# Mutating a minibinder against a glyoxalase-family protein

The target was a glyoxalase/fosfomycin resistance/dioxygenase domain-containing protein from the Bacteroidota/Chlorobiota group.

Target sequence: MNLTLLVIRSAIPEQLAEFYTLFGLTFDYHRHGNSPYHYSAHIGPTLLEIYPLLKGQEKADTSIRLGFAINEFEQTVADLTLLGATIHQPAVETEWGLMAIVGDPEGRKIELYKETKI

Starting binder: MKKLIKKLLKIMKRKYPGYRIKDVEIEVRSKDGKDYYRVIFKLKNGSLLVANWVKLEELEEIVKILEKR

The predicted pose of the binder on its target:
Amino acid sequence: MNLTLLVIRSAIPEQLAEFYTLFGLTFDYHRHGNSPYHYSAHIGPTLLEIYPLLKGQEKADTSIRLGFAINEFEQTVADLTLLGATIHQPAVETEWGLMAIVGDPEGRKIELYKETKI
Amino acid sequence: MKKLIKKLLKIMKRKYPGYRIKDVEIEVRSKDGKDYYRVIFKLKNGSLLVANWVKLEELEEIVKILEKR
Repeated sequence: MNLTLLVIRSAIPEQLAEFYTLFGLTFDYHRHGNSPYHYSAHIGPTLLEIYPLLKGQEKADTSIRLGFAINEFEQTVADLTLLGATIHQPAVETEWGLMAIVGDPEGRKIELYKETKI
Repeated sequence: MKKLIKKLLKIMKRKYPGYRIKDVEIEVRSKDGKDYYRVIFKLKNGSLLVANWVKLEELEEIVKILEKR
């Protein structure tokens, strides 16, 4: 079984998409049928989509937590530090490998893991 | 310190040309007898891009990590 789609609603879709490009994602900006314009990127077999808020929605749901295994871990954490991103937990060795916890522009906690090369 | 600033300017202008970084400064503050540093990037449009506060050792390590590209 594979996760095929994850949709996030954001009050600031463009800024949120720009933040996730720092992890190596490439977004398309488009629409399908009658959908609003949104950002779409592949994470392996998963499609991550960032939509604007629904009509009547005043706040994004920021309780979701995402985890990414990334190849350029040390460089990404260094870039995030220089770009002023929230760092909830700096890079530290864990039983799961090297890990950091950062905040996205809307306050979602994002776990970053160093991906081991094969 | 001047070497670190020069390296940071070169690296970040190359990696993020869209930010149009024109200059770099480092701010220093002391708290509880410890010095903390943050990098401030000055953009062409007059805006500032302000890094997180770090210890000197951390800043030196950040530059070392980024030089490997």

All structures and binding effects here were computed, and none has been tested by experiment.

## The binder's first helix and nearby positions

The first mutant combined p.Leu8Val and p.Met12Glu in the binder's first helix. The starting design, which served as the reference, had no reliable pose from which to read contacts. The prediction for the pair: probably a worse binder. It too lacked a dependable pose, leaving the cause unclear.

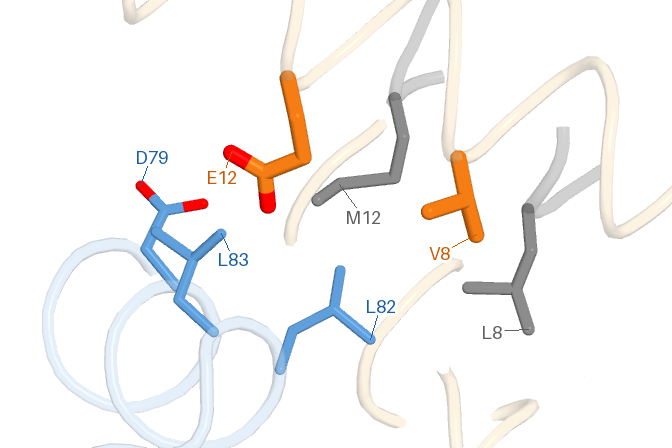
Mutations p.Leu8Val and p.Met12Glu near target Asp79, Leu82 and Leu83, with old side chains gray, new ones orange and target residues blue. These views use one predicted model apiece and draw its polar contacts as dashes; the discussion ignores those that don't recur across predictions.

With p.Leu8Met alone, which put a flexible side chain in place of a branched one, the target was expected to find the binder a looser partner. Again no clear pose explained why.

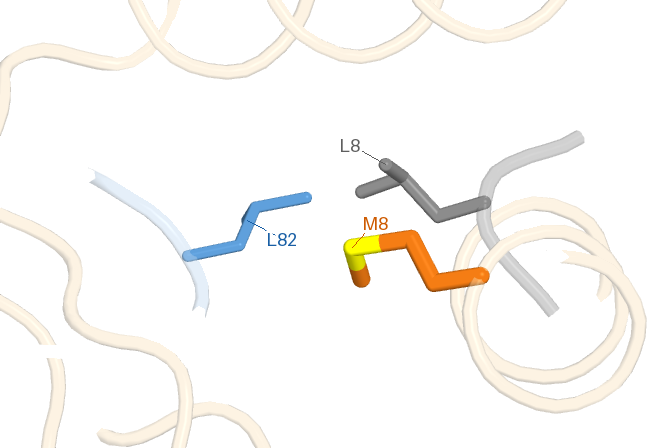
Mutation p.Leu8Met near target Leu82.

After p.Ile40Val shortened a side chain in the second strand, the binder showed predicted affinity on a par with the reference. Its placement remained uncertain, and Ile40 was retained.

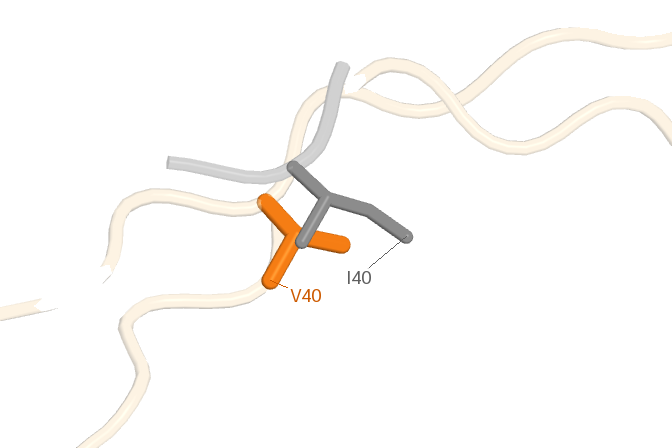
Mutation p.Ile40Val, with no target residue close enough to draw.

Next, p.Met12His in the first helix accompanied p.Arg69Phe at the C-terminus. The modeled verdict: probably a neutral change. Neither ring settled the pose, and neither was kept.

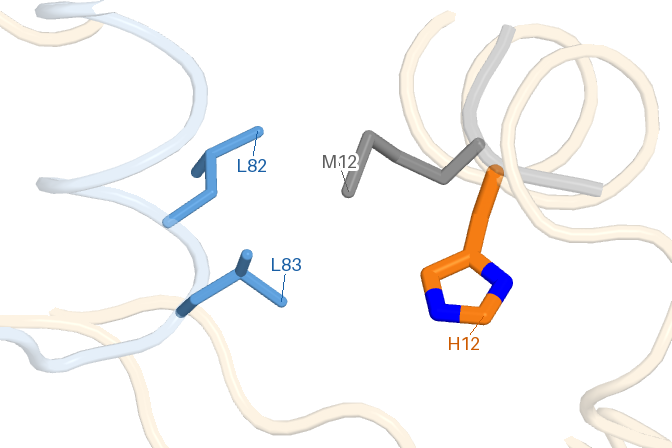
Mutation p.Met12His near target Leu82 and Leu83.

Mutation p.Tyr16Phe removed a hydroxyl from the loop after the first helix. The target was predicted to find this mutant a far tighter partner, and it became the reference. A credible pose emerged, with Phe16 resting against target Leu22, Asp79 and Leu83. A plain ring probably suited this largely hydrophobic site because it spared the cost of burying a hydroxyl.

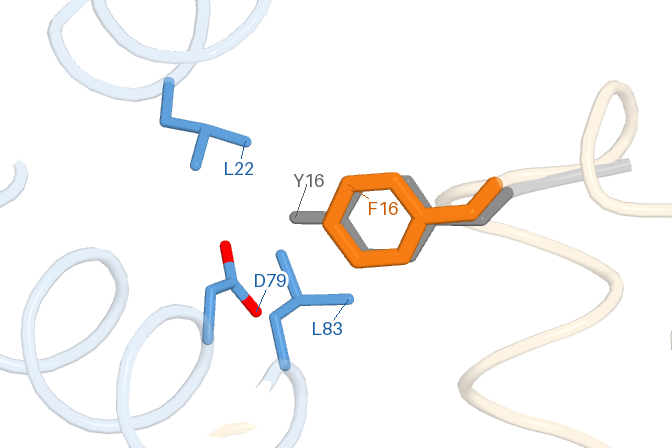
Mutation p.Tyr16Phe with target Leu22, Asp79 and Leu83.

## Contacts along the target helix and its following loop

Mutations p.Leu49Ile and p.Asn52Leu came together. Leu49, in the third strand, had touched target Leu83. Asn52, in a loop, had lain against target Thr81 and Gly84, with a backbone-to-backbone hydrogen bond to Thr81 and another bond to the Ala85 backbone. Computed affinity stayed about level, and the reference stood. Ile49 still met Leu83, while Leu52 gave up the Ala85 bond but added packing with target Ala85 and Ile87, perhaps an even trade.

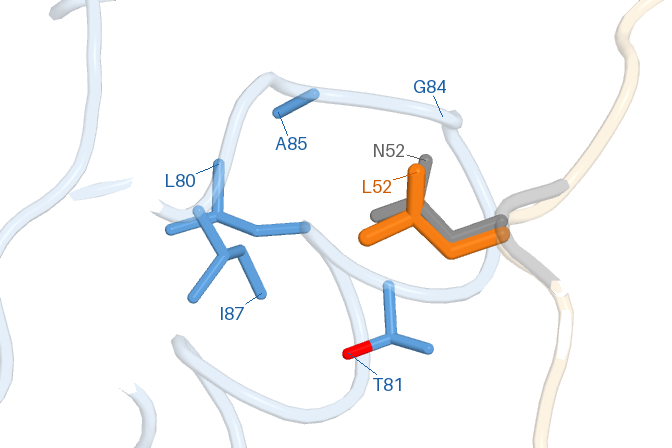
Mutation p.Asn52Leu with target Thr81, Gly84, Ala85 and Ile87.

Mutation p.Asn52Trp placed a large ring where asparagine had bonded to target Thr81 and Ala85. The prediction: probably a much worse binder. The pose became unreliable, suggesting that tryptophan was too bulky to lie against the target loop.

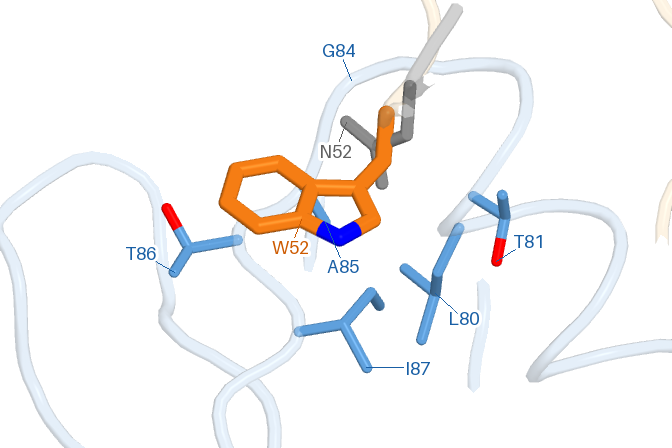
Mutation p.Asn52Trp near target Thr81, Gly84, Ala85 and Ile87.

The pair p.Leu49Phe and p.Ile65Phe altered the contact with target Leu83 and a second-helix contact with target Glu74 and Gln75. The target was expected to find this a far looser partner. No convincing pose survived; either ring might have crowded the interface.

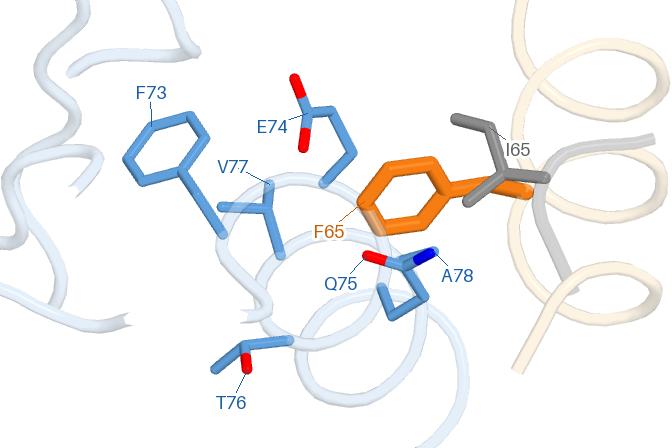
Mutation p.Ile65Phe near target Glu74, Gln75 and Ala78, with the mutant laid onto the earlier pose.

Mutation p.Leu8Met was then tried in the Phe16 background, where Leu8 leaned on target Leu82. The binder showed a large predicted loss of affinity. Met8 still reached Leu82, but binder Leu66 lost target Gln75 and Ala78. Leucine's shape may have helped hold both binder helices in position.

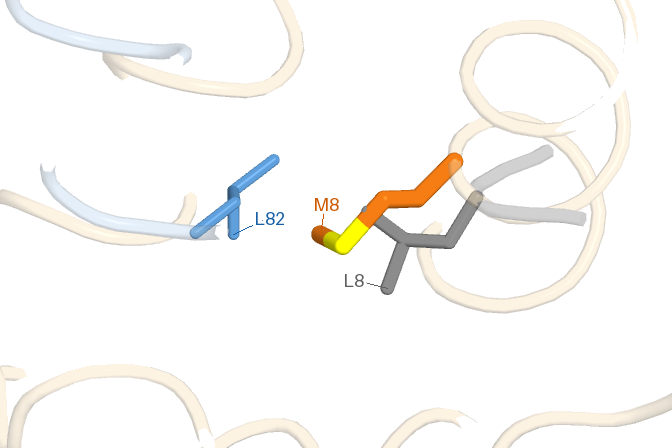
Mutation p.Leu8Met with target Leu82.

Mutations p.Leu8Tyr and p.Arg69Trp replaced that same leucine and an arginine that only grazed target Gln75. The modeled verdict: probably a much worse binder. Tyr8 met target Leu82 and Trp69 met Ala78, but the pose shifted. Binder Phe16 exchanged target Leu22 and Leu83 for Ala78 and Leu82, and binder Lys15 lost its salt bridge to target Asp79. The added bulk seemed to displace useful contacts.

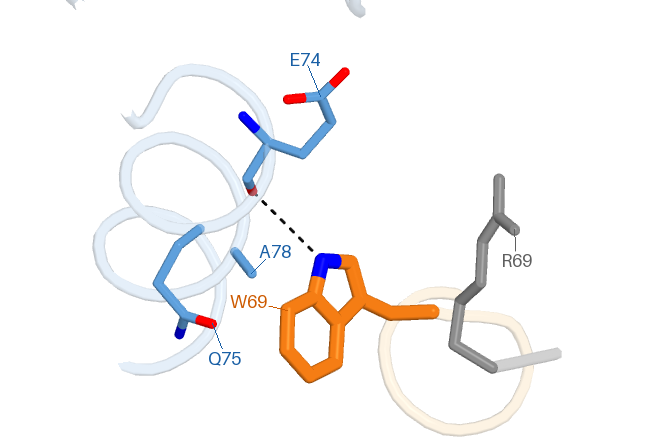
Mutation p.Arg69Trp near target Glu74, Gln75 and Ala78, with the old binder laid onto the new pose.

Mutation p.Val54Ile enlarged a loop residue that had just brushed target Thr81. The target was predicted to find the mutant a much looser partner. Ile54 made no lasting contact, and binder Asn52 lost its backbone bond to Thr81 and its packing on target Thr81 and Gly84. New contacts elsewhere, with target Gln75 and Leu83, apparently did not compensate for the disturbed loop.

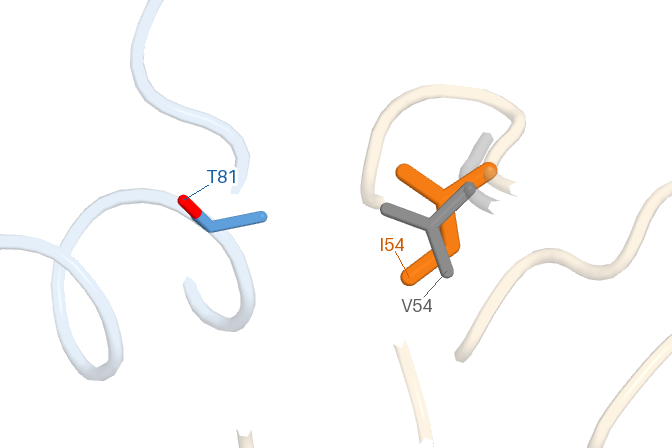
Mutation p.Val54Ile near target Thr81.

After p.Leu49Pro replaced the strand residue lying against target Leu83, computed affinity fell far below the reference. Pro49 scarcely reached Leu83, and binder Asn52 lost packing with target Thr81, although it gained a bond to that residue's backbone. Proline lacks an amide hydrogen and probably distorted the strand.

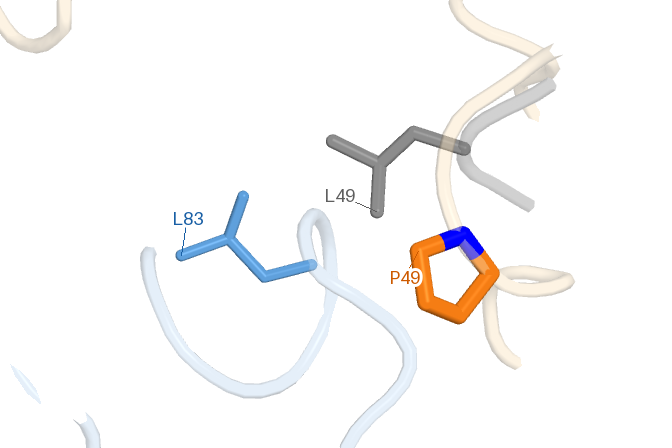
Mutation p.Leu49Pro near target Leu83, with the old binder laid onto the new pose.

## Around target Leu82 and Leu83

Mutations p.Tyr19Arg and p.Phe41Leu removed a loop ring touching target Leu83 and a second-strand ring touching target Leu82. The prediction: probably a much worse binder. Arg19 kept Leu83 and formed a salt bridge with target Glu18, while Leu41 switched to Leu83. Binder Leu8 and Ala51 lost Leu82, and Asn52 lost its backbone bond to target Thr81. The new ion pair seemingly could not offset this rearrangement.

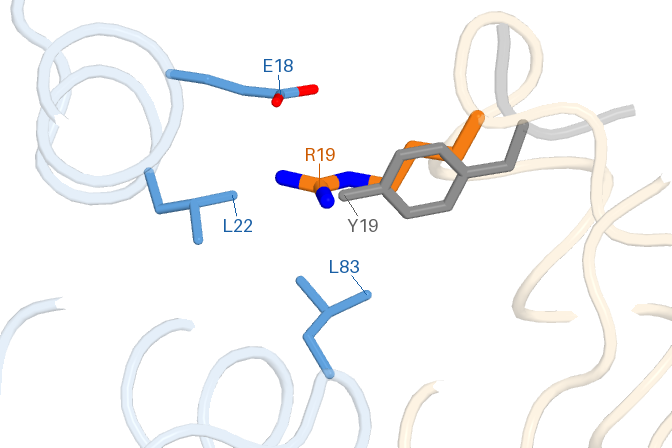
Mutation p.Tyr19Arg with target Glu18, Leu22 and Leu83.

The next mutant carried p.Tyr19Phe and p.Asn52Gln, changing the ring on target Leu83 and the amide beside target Thr81, Gly84 and Ala85. The target was expected to find it a looser partner. Phe19 retained Leu83. Gln52 kept the Thr81 backbone bond and bonded to the Gly84 and Ala85 backbones, but no longer packed against Thr81. Its extra length may have fitted poorly, though the missing tyrosine hydroxyl could also have mattered.

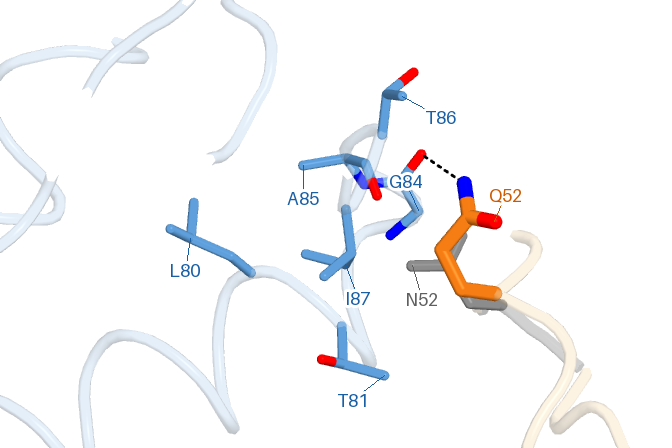
Mutation p.Asn52Gln with target Thr81, Gly84 and Ala85.

Mutation p.Leu8Tyr returned with p.Arg69Lys, at positions that had touched target Leu82 and, faintly, Gln75. Predicted affinity dropped steeply. Tyr8 stayed on Leu82 and Lys69 found no stable partner. Binder Phe16 lost target Leu22, and binder Ile62 lost target Ala78 and Leu82. Tyrosine, shared with the earlier p.Arg69Trp mutant, was the likelier cause, although it was never tried alone.

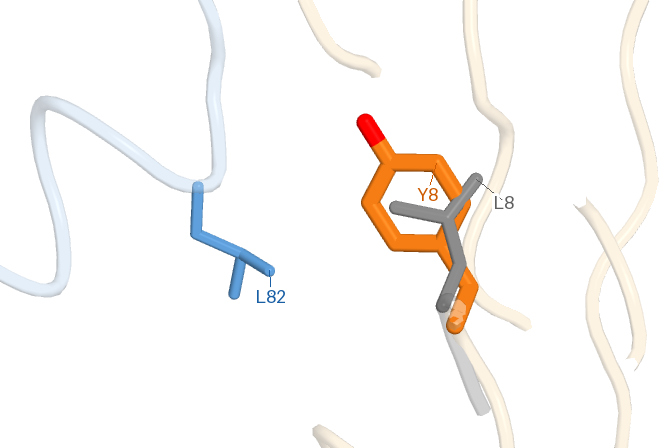
Mutation p.Leu8Tyr near target Leu82, with the old binder laid onto the new pose.

## Polar and hydrophobic contacts at the rim

Mutations p.Asn52Leu and p.Leu66Ser changed the loop residue bonded to target Thr81 and Ala85 and a second-helix residue resting on target Gln75 and Ala78. The modeled verdict: probably a much worse binder. No trustworthy pose remained. Because Leu52 had been tolerated alongside Ile49, suspicion fell on the small, polar serine.

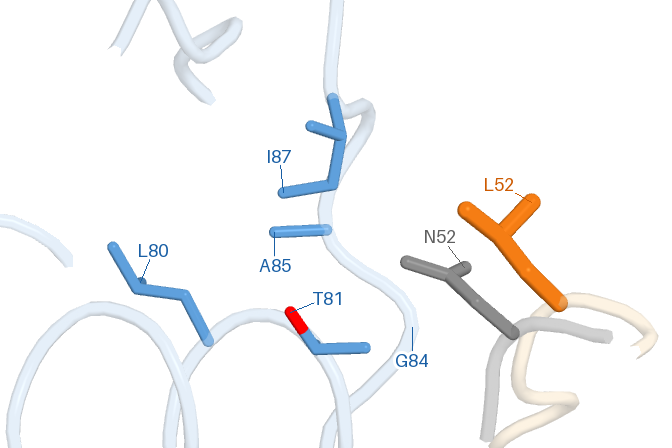
Mutation p.Asn52Leu near target Thr81, Gly84, Ala85 and Ile87.

Mutations p.Lys15Arg and p.Leu49Ile altered the first helix's salt bridge to target Asp79 and the strand contact with target Leu83. The target was predicted to find this mutant a tighter partner, and it became the reference. Both contacts persisted, so the contacts alone did not explain the gain. Arginine can engage a carboxylate through two hydrogen bonds, and isoleucine favors strands, but neither mutation was isolated.

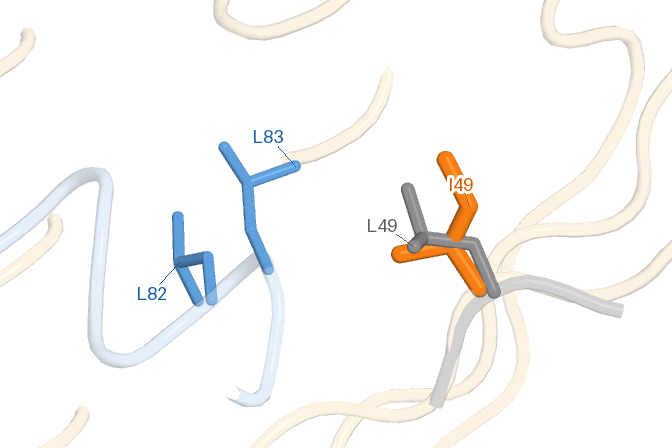
Mutation p.Leu49Ile near target Leu82 and Leu83.

Mutations p.Tyr19Asn and p.Ile65His put more polar residues where the binder had touched target Leu83, Glu74 and Gln75. The binder showed a large computed loss of affinity relative to the reference. Its pose became uncertain, plausibly because nonpolar packing was weakened at both edges.

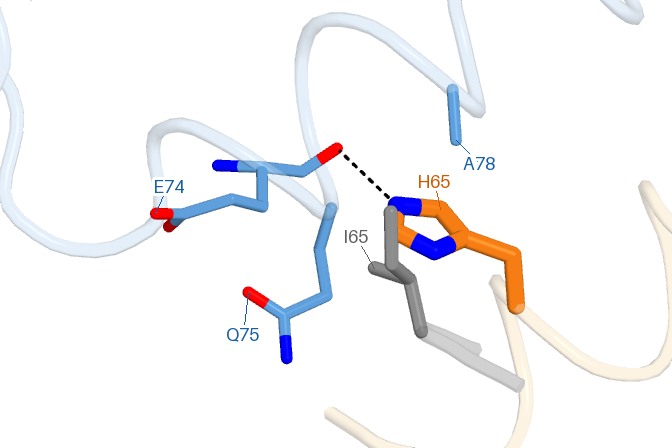
Mutation p.Ile65His near target Glu74, Gln75 and Ala78.

## The interface as a whole

The best design carried p.Lys15Arg, p.Tyr16Phe and p.Leu49Ile. It had a confidently modeled interface and was predicted to bind far better than the starting design.

Final binder: MKKLIKKLLKIMKRRFPGYRIKDVEIEVRSKDGKDYYRVIFKLKNGSLIVANWVKLEELEEIVKILEKR

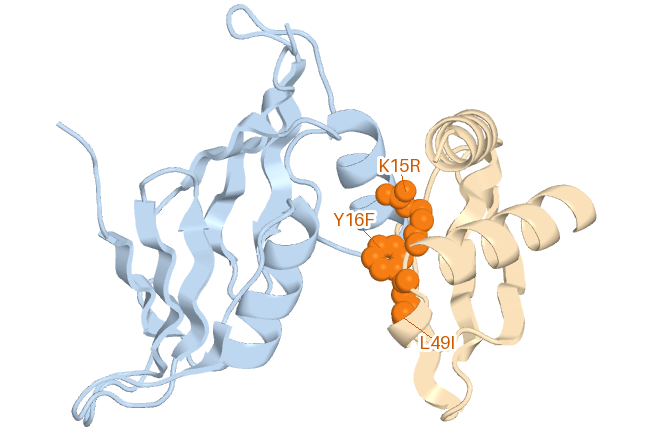
The final complex, with the target pale blue, the binder pale orange and side chains that differ from the start as orange spheres.

The predictions favored close hydrophobic packing around target Leu82 and Leu83. Binder Leu8, Met12, Phe41, Ala51 and Ile62 surrounded Leu82, while Phe16, Tyr19 and Ile49 covered Leu83. The clearest preference was for phenylalanine over tyrosine at binder position 16, which also reached target Leu22.

Around this core, the models favored a positive charge at binder position 15 facing target Asp79, and a modest side chain such as asparagine at 52 with its backbone bonded to target Thr81. Aliphatic residues at binder positions 65 and 66 covered the target's Glu74, Gln75 and Ala78.

The predictions argued against replacing binder Leu8, adding bulk at 52 or 54, or putting proline at 49. Less certainly, since these mutations came in pairs, they disfavored rings at 49 and 65 and the polar replacements tried at 19, 65 and 66. New contacts were of little value when the packing around the two target leucines or the backbone bond to Thr81 was lost.